# Fitting a nanobody to the helical face of a PPR domain protein

A binder that covers exposed leucines and aromatic rings has to match their shape closely enough to displace water, while leaving nearby charges either paired or solvated. That is the problem posed by this helical site on a PROP1-like PPR domain-containing protein from fabids. The binder is a 119-residue nanobody.

Target sequence: MAMASSANKKKPKNNQTPESQFSCNLNFYSKSKDLHSAISLYDTALSQSTRLNQHHFNTLLYLCSISLNDPSTKDLSLRYGFRVFDHMVSNGIKTQ

Starting nanobody: QVQLVESGGGLVQAGGTLKLSCAASGSGFSILAMAWYRQAPGKQRELVASIFFDGNTRYADSVKGRFTISKDNAENTLYLRMNSLKPEDTAVYYCKAYIFEGGTLRSYWGQGTQVTVSS

All structures and outcomes here are computed predictions, with no experiment to confirm them. Numbering runs sequentially along each chain and follows no antibody scheme.

At the start, the nanobody's Ala33 in CDR1, Phe52 in CDR2 and Tyr98 in CDR3 all meet target Phe85. CDR2 also reaches target Leu78, Phe82 and Asp86, while CDR3 extends to target Leu61, Tyr62 and Met88. Each design is made from the best one so far, called the reference, and compared with it.

## The hydrophobic patch around target Phe85 and Leu61

The first edit, Y98W, replaces the CDR3 tyrosine that lies against target Phe85, Met88 and Val89. The design outperforms the start in silico and becomes the reference. Trp98 keeps the same partners, so the gain probably comes from the broader indole covering this nonpolar surface more fully.

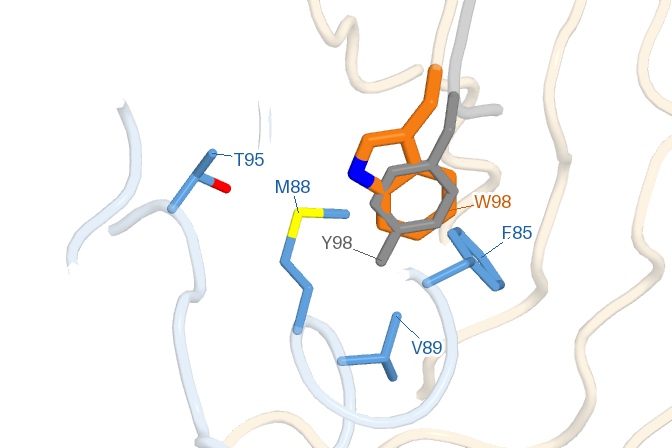
Y98W beside target Phe85, Met88, Val89 and Thr95, with the old side chain in gray, the new one in orange and target residues in blue. Here and below, any dashes link polar atoms that lie close in one sampled model; some don't hold up in repeat predictions, and the text doesn't count them.

In CDR1, L32F puts an aromatic ring in place of the leucine resting on target Leu61. Predicted affinity is far lower, and Leu32 stays. The nanobody can no longer be placed with confidence, so there are no contacts to interpret, though a rigid ring may simply be too bulky here.

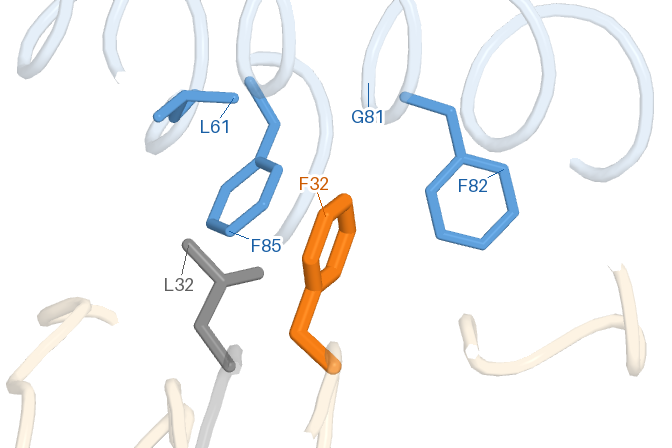
L32F with target Leu61, Gly81, Phe82 and Phe85.

W98I and G103I come together, changing the tryptophan on target Phe85, Met88 and Val89 and a glycine that grazes target Tyr62. The pair ranks far worse and is dropped. No reliable binding arrangement emerges. Losing the indole is a plausible cost, but it cannot be separated from the effect of a branched residue at position 103.

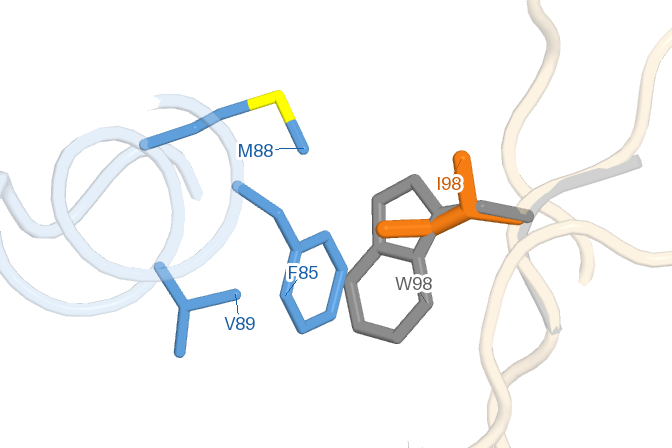
W98I, overlaid on the earlier design's pose, with target Phe85, Met88 and Val89.

L105V shortens a CDR3 leucine that, in the reference, contacts target Asn58 and Leu61. The modelled interaction gets weaker, so the leucine is kept. Valine only skims target Asn58, Leu61 and Tyr62, which suggests that it lacks the reach. Elsewhere, binder Ser50 settles against target Phe85 and binder Ser107 gains a hydrogen bond to target Thr95, without making up the difference.

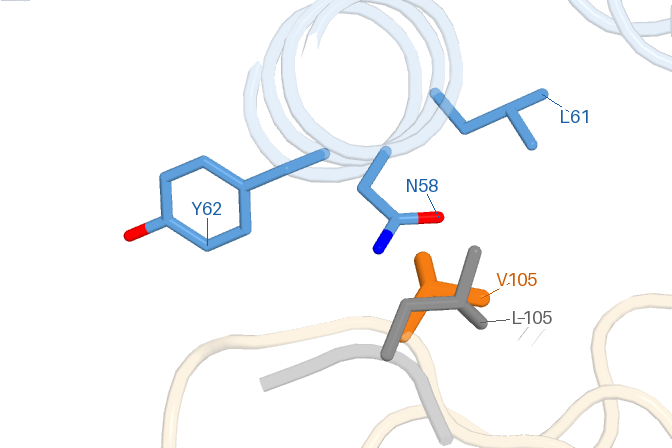
L105V near target Asn58, Leu61 and Tyr62.

## The flanks at target Asp86 and Tyr62

Binder Arg58 leans on target Phe82 and Asp86 and forms a salt bridge with the latter; R58K offers a different positive group. The ranking is about the same, and the reference keeps arginine. Lysine preserves the salt bridge while giving up the contact with target Phe82, so the charge may matter more than the shape that carries it.

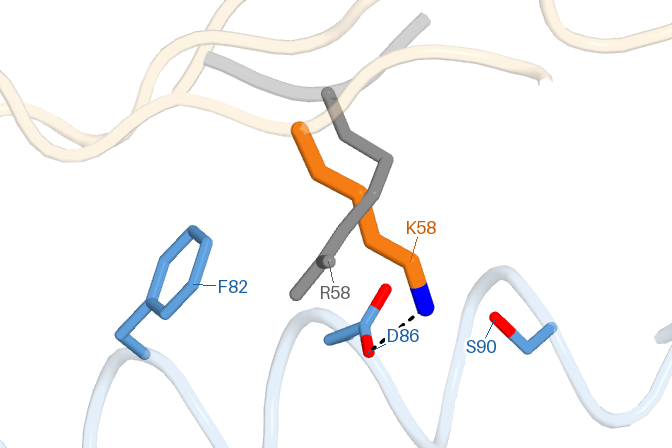
R58K with target Phe82, Asp86 and Ser90.

G103P changes a CDR3 glycine that makes only glancing contact with target Tyr62. This design ranks better and takes over as the reference. Pro103 now sits against the tyrosine. Proline rings pair well with aromatic faces, and the restricted backbone may also hold the loop in a useful shape.

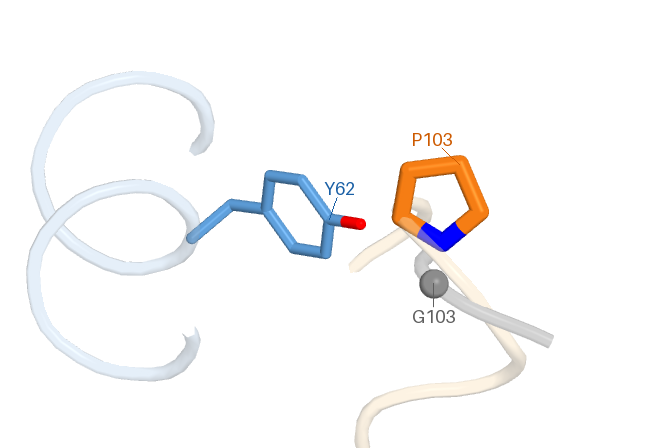
G103P next to target Tyr62.

## Between target Phe82 and Phe85

F52W enlarges the CDR2 ring that lies over target Gly81, Phe82 and Phe85. It underperforms in silico and is not carried forward. Trp52 retains those partners and adds target Leu61, so the contacts alone do not explain the loss. Perhaps the hollow that a glycine leaves on the target helix fits a phenyl ring better than an indole.

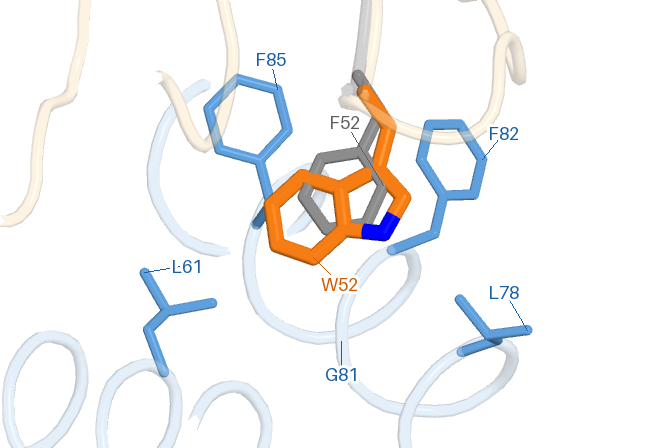
F52W among target Leu61, Leu78, Gly81, Phe82 and Phe85.

The next design combines A33L, at the alanine touching target Phe85, with N56F, at the asparagine touching target Phe82. Together they are expected to hurt badly, and neither is kept. The prediction gives no trustworthy placement. Leucine could crowd the center of the interface, although the new phenylalanine could equally be responsible.

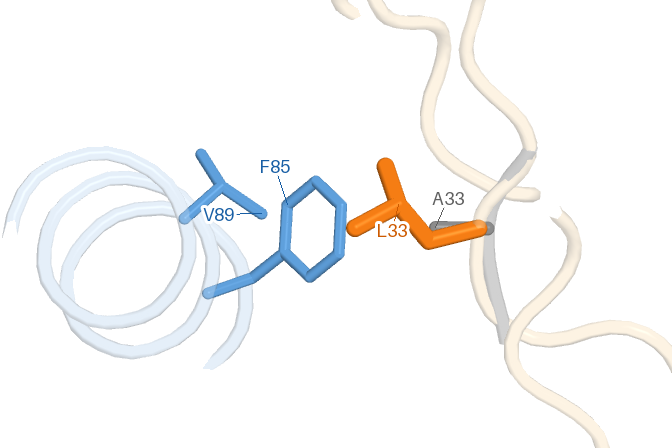
A33L, superimposed on the earlier design's pose, with target Phe85 and Val89.

## The turns of CDR3 and CDR2

G102S adds a small polar side chain to another CDR3 glycine that brushes target Tyr62. The modelled interaction gets much weaker, and Gly102 remains. Ser102 has no persistent target contact, and binder Arg58 loses its packing against target Phe82. These changes seem too small for such a loss; the turn may need backbone angles that glycine adopts most easily.

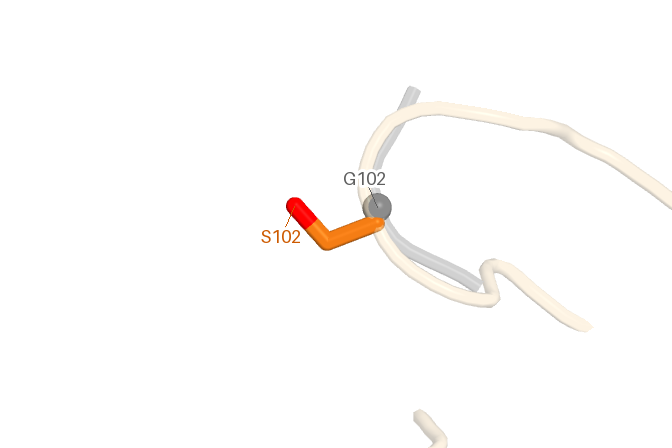
G102S, with no target residue close enough to be drawn.

In CDR2, F53I and N56R replace a phenylalanine on target Leu68 and Leu78 and the asparagine on target Phe82. Predicted affinity is higher, and both edits enter the reference. Ile53 makes only light contact with target Leu78, whereas Arg56 lies along target Arg79 and Phe82. The long arginine side chain may supply useful packing despite the like charge nearby, but neither edit is tested alone, so the credit belongs to the pair.

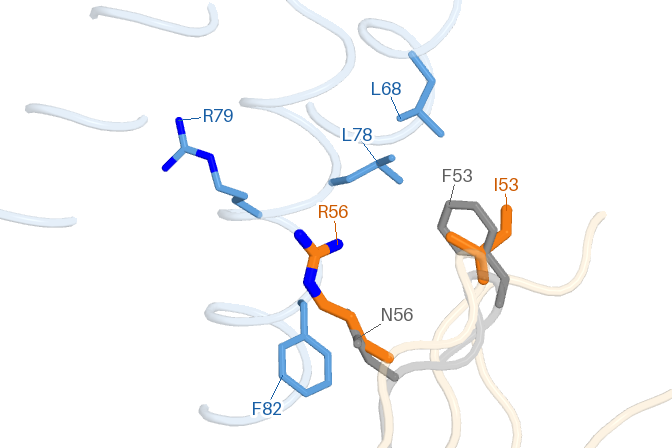
N56R and F53I with target Leu68, Leu78, Arg79 and Phe82.

R56Y exchanges that arginine, on target Arg79 and Phe82, while L105N replaces the leucine now contacting target Asn58 and Met88. The design ranks far worse and is set aside. Its docking is too uncertain to read. An amide is probably a poor substitute for leucine beside a methionine, but the change at position 56 may contribute too.

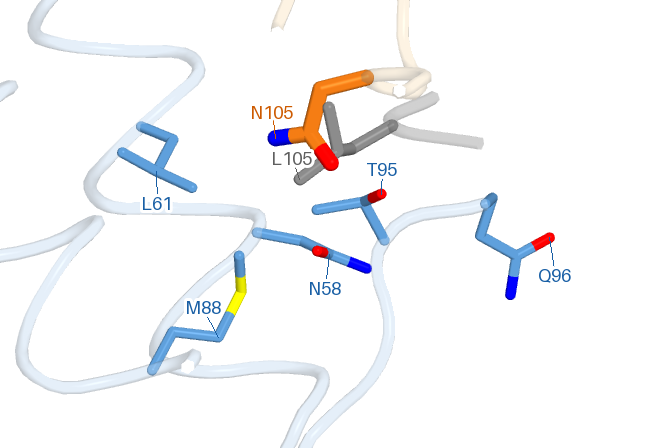
L105N with target Asn58, Leu61, Met88, Thr95 and Gln96.

## Small residues facing target Phe85, Tyr62 and Leu78

A33G removes the methyl group that meets target Phe85, and the accompanying R106E reverses a CDR3 charge with no stable target partner. Predicted affinity is essentially unchanged, so the reference stands. Gly33 hardly reaches the target ring, and Glu106 remains unengaged. Unless the edits offset each other, neither the methyl nor that charge seems to contribute much.

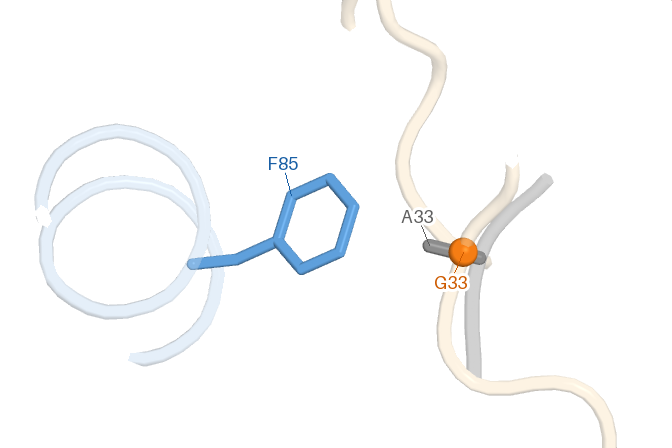
A33G beside target Phe85.

P103G turns the proline lying against target Tyr62 back into glycine. The reversion underperforms in silico, and Pro103 is retained. Contact with the tyrosine becomes marginal again, binder Arg56 loses target Arg79, and binder Leu105 loses target Met88. This suggests that the proline helps to seat the nanobody beyond its own contact.

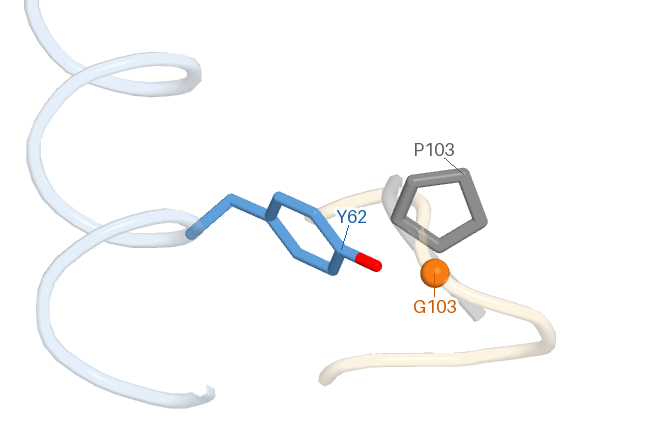
P103G next to target Tyr62.

S50T adds a methyl group to a CDR2 serine just within reach of target Phe85. The design ranks about level with the reference and is not adopted. Thr50 rests more fully on the ring, and binder Leu47 picks up target Ile93, yet these extra contacts bring no evident benefit.

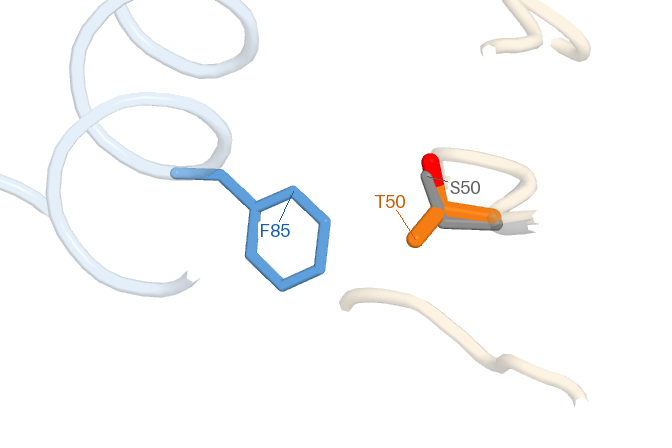
S50T beside target Phe85.

D54G strips the side chain from a CDR2 aspartate that sits against target Leu78. The modelled interaction is about as strong as before, and Asp54 stays. Gly54 only grazes that leucine, while binder Ile53 gains target Leu68 and binder Arg56 loses target Arg79. A carboxylate against a leucine probably offers little to begin with, and the shifts around it may cancel.

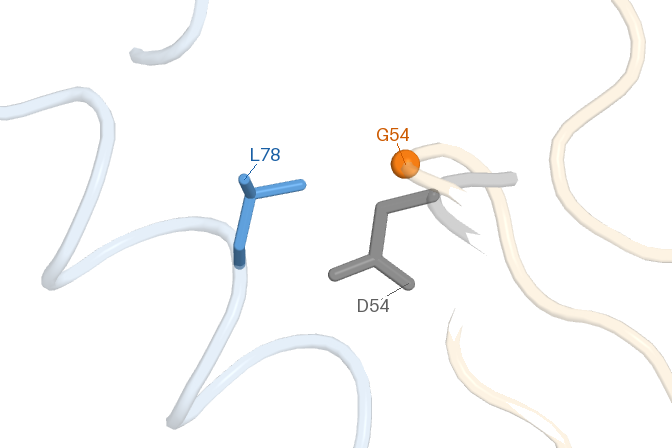
D54G near target Leu78.

## Across the face, from target Asp86 to Tyr62

A33Y and R58Y put tyrosines in place of the alanine on target Phe85 and the arginine paired with target Asp86. The combination is expected to hurt severely and is discarded. No dependable complex is predicted. Tyrosine cannot preserve the salt bridge, and a large ring at position 33 may clash, so either edit could account for the result.

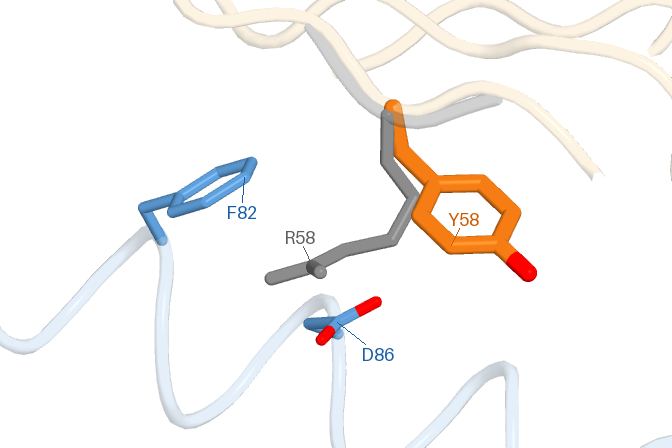
R58Y, laid over the earlier design's pose, with target Phe82 and Asp86.

R56S shortens the arginine spanning target Arg79 and Phe82, and G102F adds a ring to the glycine at the edge of target Tyr62. Predicted affinity is much lower, leaving the reference as it is. Ser56 keeps only target Phe82. Phe102 does lie against target Tyr62, but binder Phe100 loses target Leu61. A distorted CDR3 turn would fit the earlier serine result at position 102, although the missing arginine may also count.

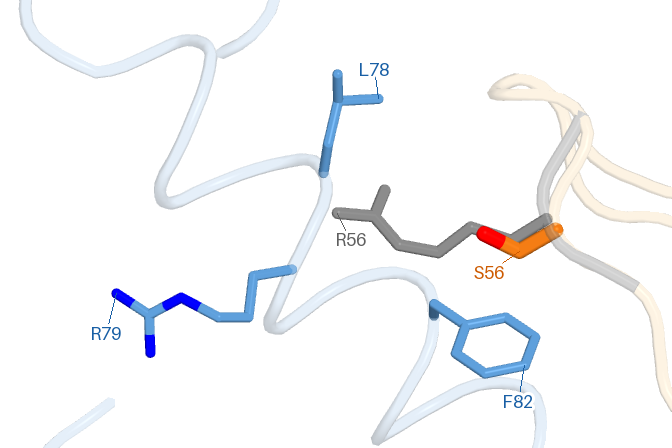
R56S with target Leu78, Arg79 and Phe82.

A33E replaces the alanine against target Phe85, while F100Y adds a hydroxyl to the CDR3 ring contacting target Leu61, Tyr62 and Ser65. This design underperforms by a wide margin in silico, and neither edit is kept. Its position on the target is unresolved. Both edits bring polar groups into largely nonpolar surroundings, where shedding water could be costly, but their effects cannot be separated.

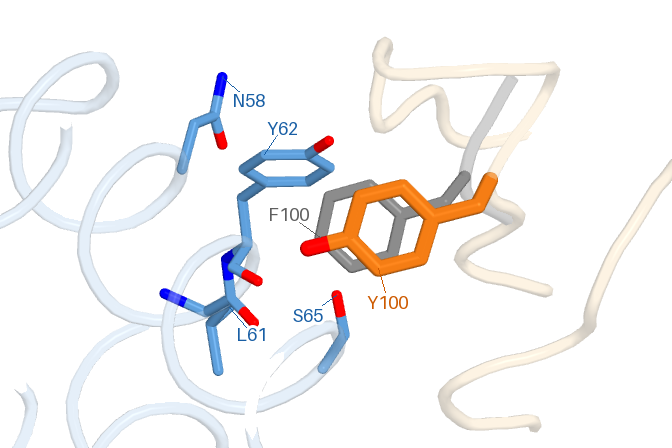
F100Y, overlaid on the earlier design's pose, with target Asn58, Leu61, Tyr62 and Ser65.

## The whole interface

The best design carries F53I, N56R, Y98W and G103P. It ranks far better than the starting nanobody, and its interface is predicted with confidence.

Final nanobody: QVQLVESGGGLVQAGGTLKLSCAASGSGFSILAMAWYRQAPGKQRELVASIFIDGRTRYADSVKGRFTISKDNAENTLYLRMNSLKPEDTAVYYCKAWIFEGPTLRSYWGQGTQVTVSS

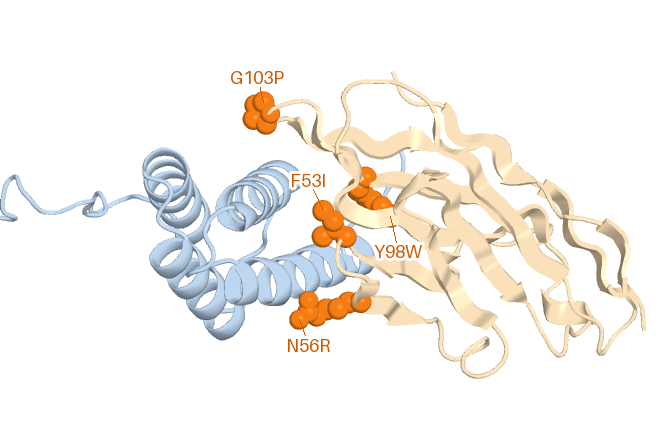
The whole final complex, with the target in pale blue, the binder in pale orange and side chains that differ from the start as orange spheres.

The predictions favor a closely fitted hydrophobic center. Binder Trp98 covers target Phe85, Met88 and Val89, Phe52 lies over target Gly81, Phe82 and Phe85, and Phe100 spans target Leu61, Tyr62 and Ser65. Leucines at binder positions 32 and 105 complete the patch, and the CDR3 turn does best with Gly102 followed by Pro103 against target Tyr62. At the rim, the models favor Ile53 and Arg56 as a pair, and accept either arginine or lysine at binder position 58 opposite target Asp86. Positions 50 and 54 of the binder tolerate the changes tried.

The same predictions argue against larger aromatics at binder positions 32 and 52, a shorter side chain at 105, and replacing the glycine at 102. Position 33 is most safely kept small, although every larger residue tried there comes with a second edit. On this surface, a side chain of matching size on a well-shaped loop is expected to help more than simply adding contacts.